# Design review: a minibinder for the ThsB TIR-like domain

The target is Thoeris protein ThsB TIR-like domain-containing protein.

Target sequence: MPKLRIYNLFISHSWRYSGEYNRLVNLLNNAPYFWWRNYSCPQHDPAVDPDSEVGRRTLTRELMNQIRPVHCVIVLSGLYVAYSYWIQKEIDIALSFGKPIIGVKPLGSERVPRMIQEVAREIVGWRTDSIISAIRRHSL

Starting binder sequence: NGYAKTPRAARARYDRQIAHATELLRAGLMTREEYEEIVANVGEKRAANLRYLRRQGFTDEELQ

This is the structural model for those sequences.
Amino acid sequence: MPKLRIYNLFISHSWRYSGEYNRLVNLLNNAPYFWWRNYSCPQHDPAVDPDSEVGRRTLTRELMNQIRPVHCVIVLSGLYVAYSYWIQKEIDIALSFGKPIIGVKPLGSERVPRMIQEVAREIVGWRTDSIISAIRRHSL
Amino acid sequence: NGYAKTPRAARARYDRQIAHATELLRAGLMTREEYEEIVANVGEKRAANLRYLRRQGFTDEELQ
């Protein structure tokens, strides 16, 4: 049966691909018969140093709090994922909470990093219906 | 941020999201509780989008 609810989503992305993040959010906001909450907004103090040990622990705790309530984690699966400490941390947190991961290939991208192939429940292309259907299929 | 860039686009987006929920409620495919939660969620998104549009210089009259 289809789940008719508000989907709590965390979108894992890198600032290098912030345009892809914004396009995905816009796509989700325009999807028919689909309502969602965006848990991807940072809740940390901007003064936190992400390169310090204390800063890394603080930001990790914030990510855990953001991801704990979500039904599904979405990863924009560009090749840059293999080189991002924080995207990898987000994936590790999602897996530790048993959150389903969906890979979304950015528009024009055909390659998916092996790490995403290994953890994603499904990997979809850049189409509204494909993305929404995967979210409905796999969300807790 | 994914916000609609004009008041007209914002109204169309959020009115459509409500209309889809209203359609399902009237068809018996959604409970009243589910509908009310969705309407509240859409209302919060509409308010955030209007704050963005106000920051872009749209007047209260334009945003109505």
């Amino acid at each position: 049966m289809p789940k008719l609810r508000i989907y709590n989503l965390f979108i894992s992305h890198s600032w290098r691909y912030s345009g892809e993040y914004n396009r995905l959010v816009n796509l989700l906001n325009n999807a028919p018969y689909f309502w969602w909450r965006n848990y991807s907004c940072p809740q940390h103090d901007p003064a936190v140093d992400p390169d310090s040990e204390v800063g890394r622990r603080t930001l990790t705790r914030e990510l855990m709090n953001q991801i704990r309530p979500v039904h599904c984690v979405i990863v924009l699966s560009g090749l840059y994922v293999a080189y991002s400490y924080w995207i990898q941390k987000e994936i590790d947190i999602a897996l530790s909470f048993g959150k389903p991961i969906i890979g979304v290939k950015p528009l024009g991208s055909e390659r998916v990093p092996r790490m995403i192939q290994e953890v994603a429940r499904e990997i979809v292309g850049w189409r509204t219906d494909s993305i929404i259907s995967a979210i409905r299929r796999h969300s807790l | 941020n994914g916000y609609a860039k004009t008041p007209r686009a914002a109204r169309a987006r959020y009115d459509r999201q409500i209309a889809h929920a209203t359609e399902l409620l009237r068809a018996g495919l959604m409970t009243r509780e589910e509908y009310e939660e969705i309407v509240a969620n859409v209302g919060e998104k509409r308010a955030a989008n209007l704050r963005y549009l106000r920051r872009q210089g749209f007047t209260d009259e334009e945003l109505q």

Every structure and outcome here is a model's prediction, and none has been checked by experiment.

## Helix 1 and the target's asparagines

The first design combines R13Q and H20N in binder helix 1 with K45R in helix 2, and is predicted to bind far more loosely than the start. Originally, R13 hydrogen-bonds to target N26 and N30, H20 to the backbone of target Y33, and K45 to target N29 and the W36 backbone. The variant cannot be placed reliably on the target, and no single swap can take the blame.

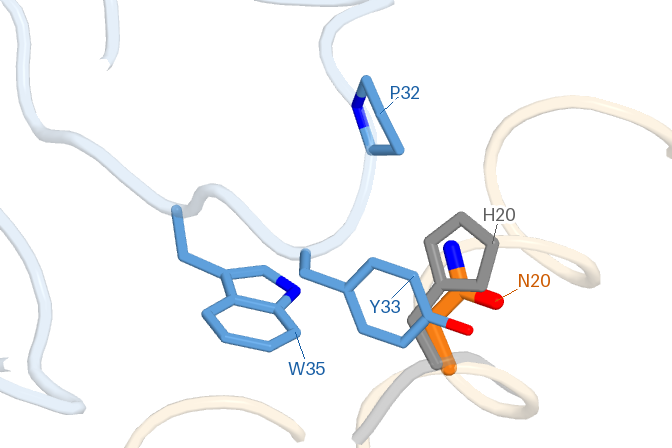
H20N overlaid on the earlier pose, with the old side chain in gray, the new one in orange, and target P32, Y33 and W35 in blue. Throughout, dashed lines are the polar contacts of just the one model drawn; the text counts only contacts that most of the models share.

For the R16P variant, predicted binding deteriorates sharply. Binder R16 only grazes target N30, yet its replacement leaves no dependable bound arrangement. Proline lacks the backbone NH that a helix needs, so the likely cause is a distortion of helix 1.

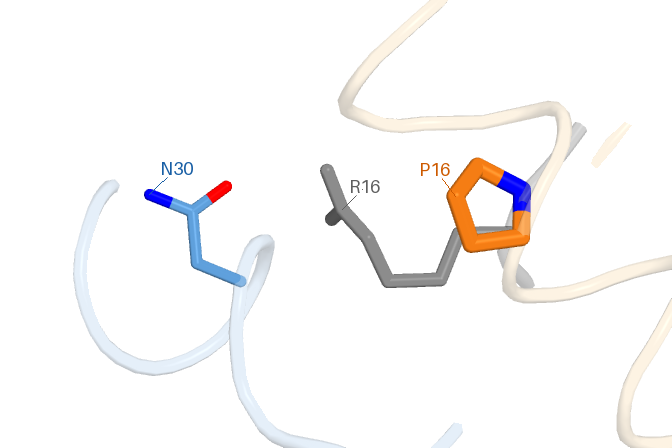
R16P overlaid on the earlier pose, beside target N30.

Carrying R13A, I38M and N41L, the binder forms a modelled interaction far weaker than that of the running best. A13 keeps none of the arginine's steady contacts. On helix 2, M38 adds target L4 and R5 to its contacts with I6 and W35, while L41 reaches beyond I6 to W35 and R37. The loss at position 13 may outweigh this wider packing, though the swaps are not separated here.

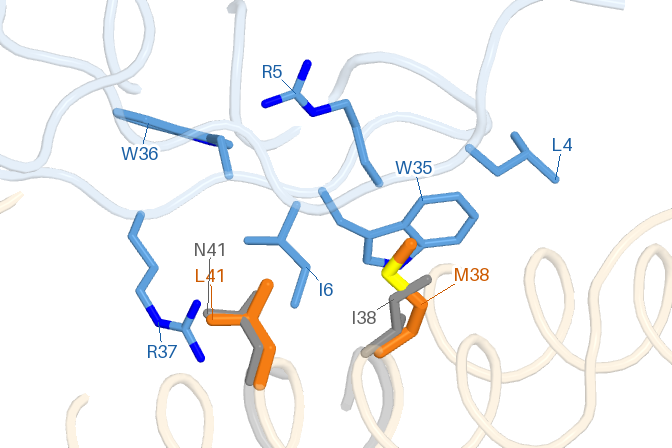
N41L and I38M among target L4, R5, I6, W35, W36 and R37.

With R13N alone, the binder is predicted to hold the target much less firmly. Arginine lies along target N29 while bonding to N26 and N30, whereas the asparagine variant has no trustworthy placement. A short, neutral amide presumably cannot span that stretch of target helix. The start remains the running best.

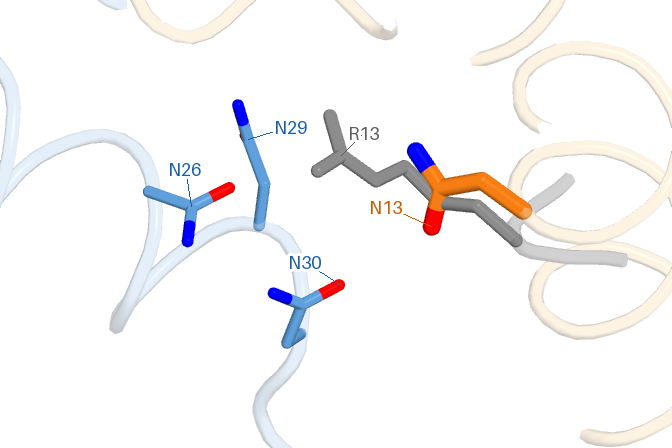
R13N facing target N26, N29 and N30.

## The target's aromatic patch and neighbouring backbone

L24Y in binder helix 1 is expected to raise affinity. Leucine touches target L4 and Y33, while tyrosine settles against Y33 and W35. An aromatic ring plausibly suits these aromatic neighbours, and the swap is carried forward.

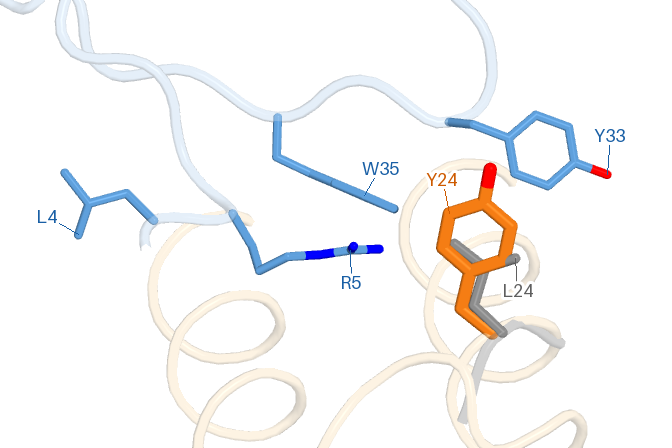
L24Y with target L4, R5, Y33 and W35.

The next design adds Q17K, also in helix 1, and computed affinity increases over the running best. Glutamine's side chain bonds to the backbone of target N29. Lysine bonds to the backbones of L28, N29, A31 and F34, keeps the main-chain bond to W35 and also rests against that residue. Its positive tip probably suits the carbonyl oxygens exposed where the target helix ends. Elsewhere, binder G2 gains a hydrogen bond to target N29, and binder N41 gains one to target W36. The running best now carries L24Y and Q17K.

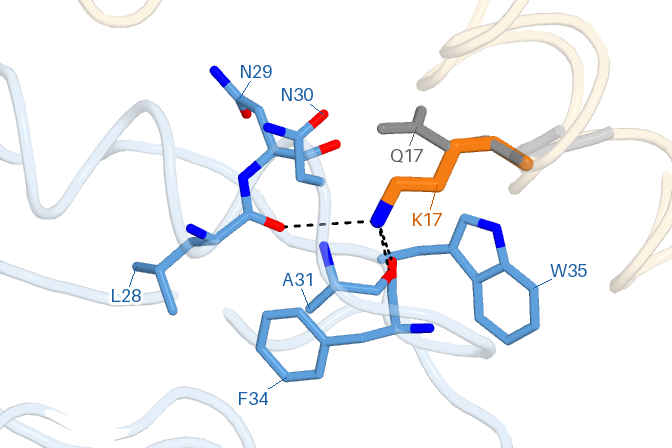
Q17K beside target L28, N29, A31, F34 and W35.

## The target's P32–Y33 loop and the binder's N-terminus

The H20L design is predicted to bind far more loosely. Leucine still touches target P32 and Y33, but cannot make histidine's hydrogen bond to the Y33 backbone. Binder K17 also loses its bond to target L28, and binder Y24 its contact with target W35. Aliphatic packing of this size seems a poor substitute for the histidine ring.

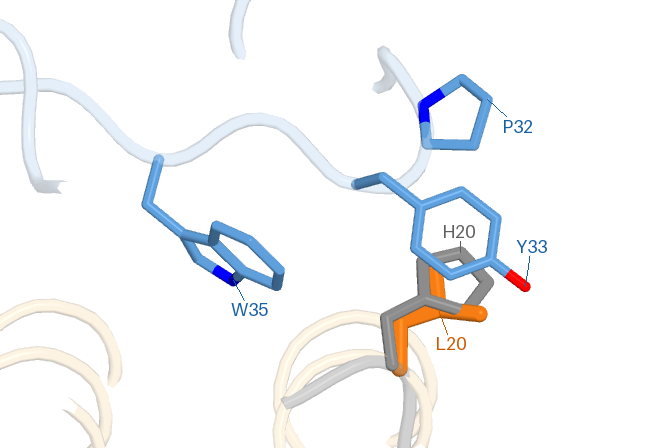
H20L against target P32, Y33 and W35.

For G2R, in the binder's N-terminal loop, modelled binding deteriorates. Arginine preserves glycine's main-chain bond to target N29 and adds contact with V25, so the contacts do not explain the decline.

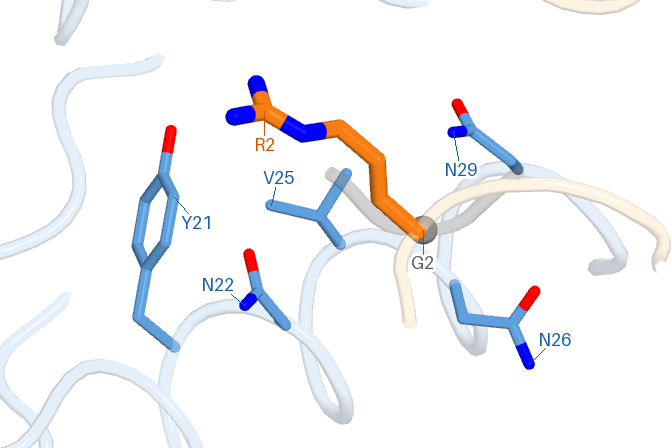
G2R near target Y21, N22, V25, N26 and N29.

With G2H, A21F and K45M together, the predicted interaction is much weaker than that of the running best. Beforehand, G2 bonds to target N29, A21 in helix 1 sits against target W35, and K45 bonds to N29 and W36. Afterwards, the model finds no reliable complex. Phenylalanine might crowd W35, but either of the other swaps could be responsible.

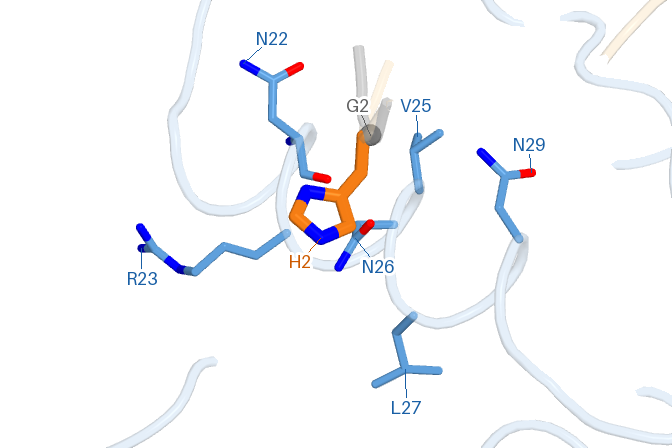
G2H overlaid on the earlier pose, near target N22, V25, N26 and N29.

With H20S, the binder is expected to hold the target less firmly. Serine keeps contact with target Y33, but bonds to the backbone of P32 in place of Y33, and binder R16 and K17 now touch P32. The setback is smaller than with leucine, perhaps because a hydrogen bond to this loop survives.

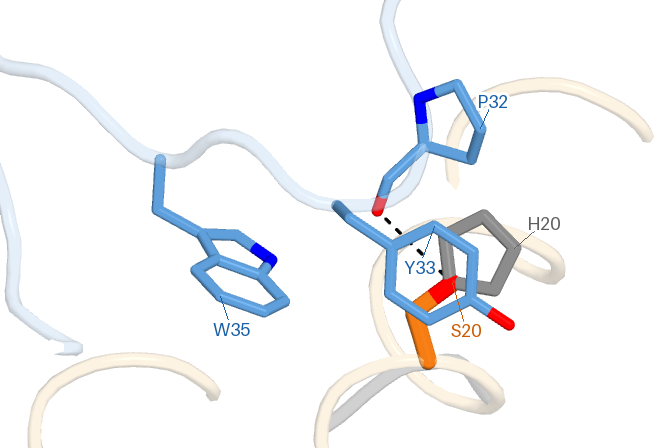
H20S beside target P32, Y33 and W35.

Y3I, A21L and N41T together are expected to lower affinity greatly. In the running best, loop residue Y3 merely brushes target N26, A21 meets target W35, and N41 touches target I6 while bonding to the W36 backbone. The variant's position on the target is uncertain. This design also enlarges binder A21, which suggests limited room there without isolating the cause.

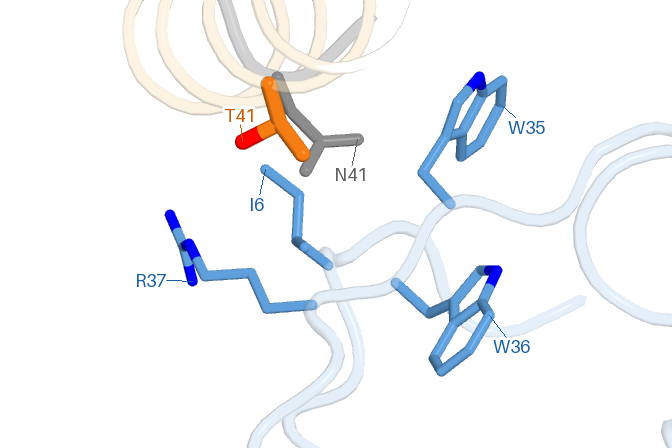
N41T overlaid on the earlier pose, with target I6, W35, W36 and R37.

For H20W, computed affinity roughly matches the running best. Tryptophan gives up the bond to the target Y33 backbone but spreads across A31, P32, Y33 and W35. This broader contact may compensate in a way that leucine's does not. The swap is not carried forward.

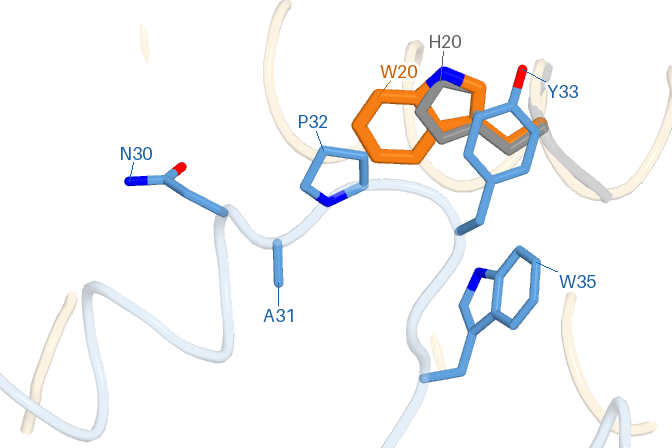
H20W with target A31, P32, Y33 and W35.

## The end of the target helix

The R13Y design is predicted to bind far more loosely. Tyrosine stays against target N29 and bonds to its backbone, but arginine's bonds to N26 and N30 are gone. Binder G2, K17 and N41 also lose bonds to target N29, L28 and W36, respectively. The rigid ring may shift how the binder sits.

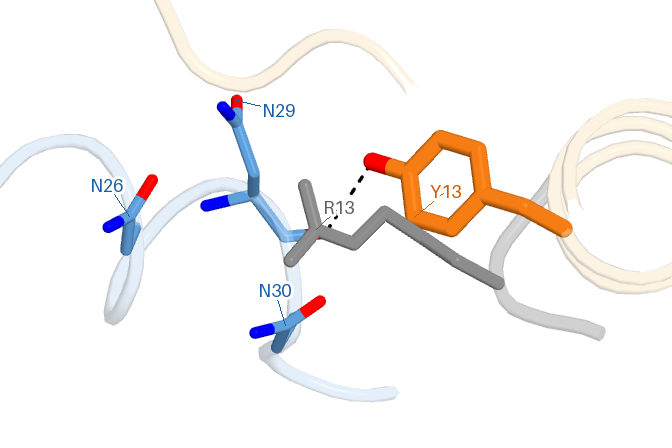
R13Y beside target N26, N29 and N30.

For R13Q on its own, predicted binding deteriorates steeply. Glutamine only skims target N29 and N30, making none of arginine's hydrogen bonds, and binder K45 stops resting against target W36. Polarity alone appears insufficient at position 13, where arginine's reach, charge or both may matter.

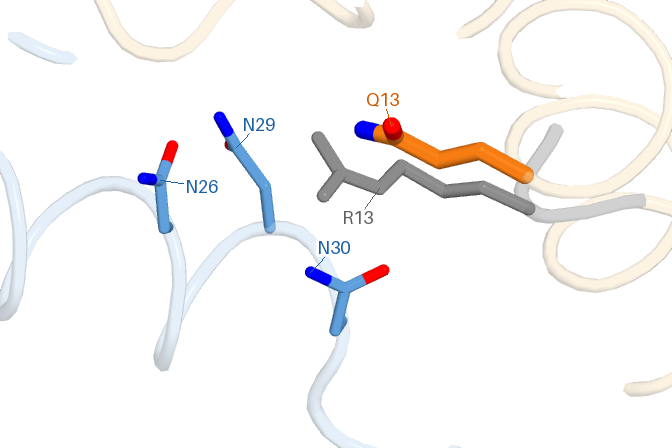
R13Q facing target N26, N29 and N30.

Carrying K17E, E23N and E37V, the binder forms a far weaker modelled interaction than the running best. The swaps replace the lysine that bonds to the target backbone, the helix 1 glutamate that bonds to target Y33, and the helix 2 glutamate that forms a salt bridge with target R37. No convincing bound arrangement emerges. A carboxylate at position 17 should be a poor partner for carbonyl oxygens, although its share of the loss is unknown.

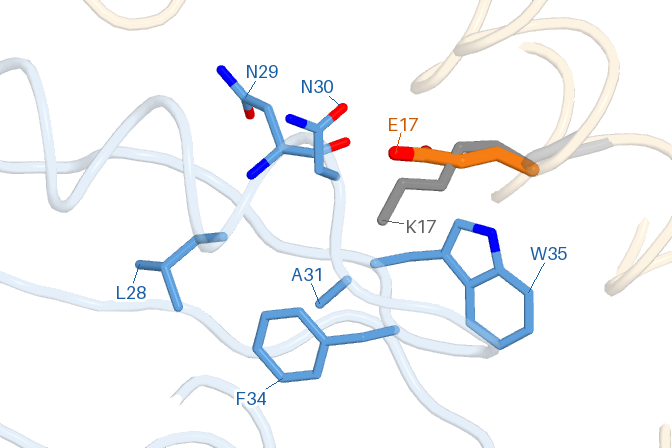
K17E overlaid on the earlier pose, near target L28, N29, A31, F34 and W35.

## Both binder helices around target W35

With N1M, Y24L and N41F, the binder is predicted to hold the target more firmly. On helix 2, F41 trades asparagine's bond to the target W36 backbone for packing across I6, W35, W36 and R37. At the N-terminus, M1 meets target C41, where N1 had only glancing contacts around Y21 to N29. Position 24 returns to leucine and keeps target Y33 and W35, without the L4 contact that tyrosine shows in this comparison. Binder M30 and I38 gain contact with target R5.

Covering the target strand with a nonpolar ring is a plausible benefit, but no swap is isolated. The gain comes even though binder R13 loses its bonds to target N26 and N30, and K17 its bond to target L28, so those bonds cannot fully explain either residue's value. All three swaps enter the running best.

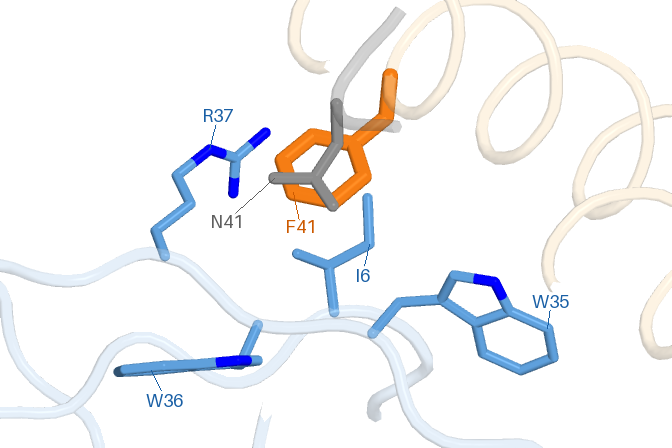
N41F against target I6, W35, W36 and R37.

The combination of K17W, E23Y and I38L is expected to lower affinity severely. It replaces K17 with its bonds to the target backbone, E23 with its bond to target Y33, and I38, which fits against target R5, I6 and W35. The model cannot settle on a complex. Tryptophan is unlikely to reproduce lysine's bonding, but the other swaps may contribute.

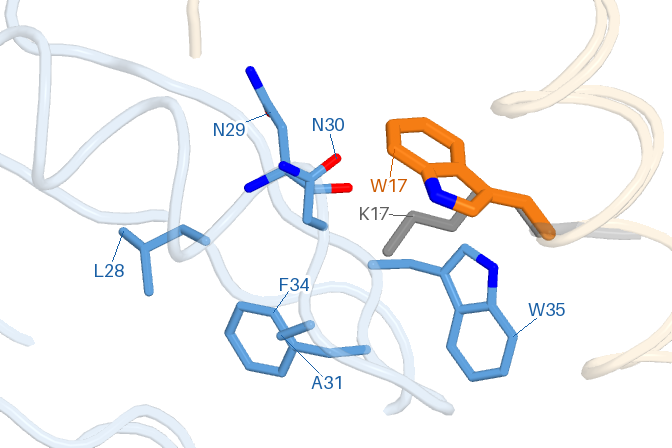
K17W overlaid on the earlier pose, beside target N29, A31, F34 and W35.

With K17I alone, computed affinity falls far below the running best. Isoleucine's short, branched side chain cannot donate lysine's hydrogen bonds to the backbones of target N29, A31 and F34, and the variant has no reliable placement. Together with Q17K, this suggests that the site favors a long, flexible, positively charged donor.

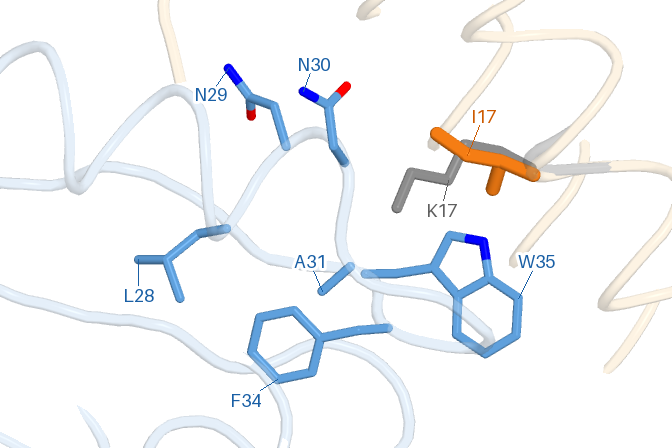
K17I overlaid on the earlier pose, beside target N29, A31, F34 and W35.

The design with E23K, L24P and F41D is predicted to bind more loosely. K23 loses glutamate's bond to target Y33 and hardly reaches it. P24 touches target L4 and Y33 but leaves W35, and may strain helix 1. D41 keeps target I6 and forms a salt bridge with R37, while giving up W35 and W36. Binder H20 also loses target W35, and binder L29 and M30 lose target R5. The new charge pair apparently does not repay these combined losses, and the running best stands.

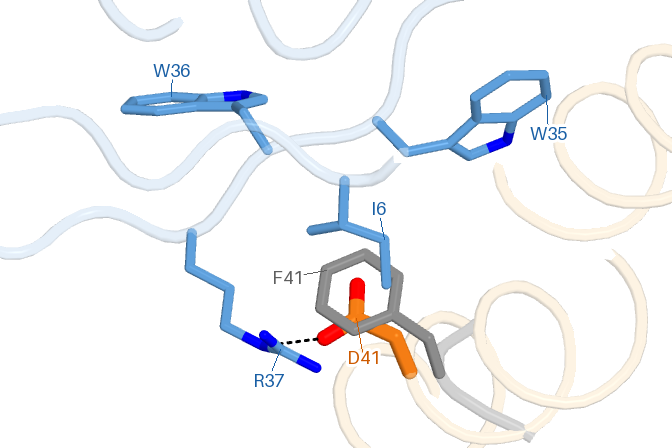
F41D with target I6, W35, W36 and R37.

## The interface as a whole

The best design overall carries N1M, Q17K and N41F, with position 24 back at its original leucine. It is predicted to bind far better than the start, and its interface is modelled with confidence.

Final binder sequence: MGYAKTPRAARARYDRKIAHATELLRAGLMTREEYEEIVAFVGEKRAANLRYLRRQGFTDEELQ

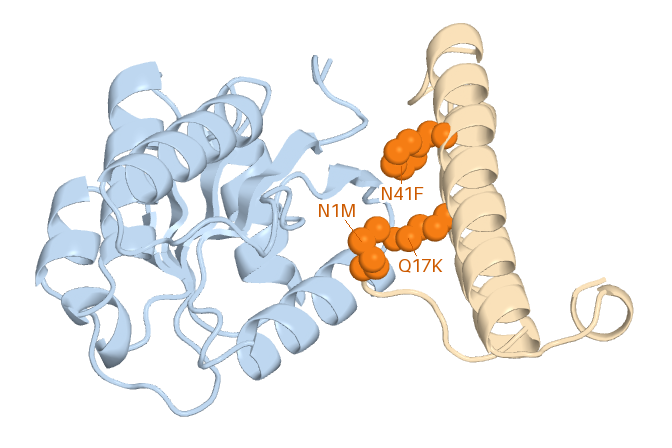
The whole final complex, with the target in pale blue, the binder in pale orange and the side chains that differ from the start as orange spheres.

The predictions favor two long, basic side chains on binder helix 1. Lysine at 17 bonds to the backbone where the target helix ends, and outperforms both glutamine and isoleucine. Arginine at 13 lies against target N29 and fares far better than asparagine, glutamine or tyrosine, although those comparisons come from designs in which it still bonds to N26 and N30. At binder position 20, facing target P32 and Y33, the preference is for a ring, either histidine with its hydrogen bond or tryptophan with its wider surface.

Around target W35, the favored surface is largely nonpolar and comprises binder A21, L24, M30, I38 and F41. Tyrosine at 24 helps as a single swap, yet leucine serves in the best design. Support for F41 and M1 comes only from a combined design. At the edges, binder E23 bonds to target Y33 and binder E34 pairs with target R5, though neither is tested alone.

The predictions argue against proline in the middle of helix 1, leucine or serine at 20, arginine in place of G2, and giving up R13 or K17. Bulk at binder position 21 also looks risky, with the caveat that it appears only alongside other swaps.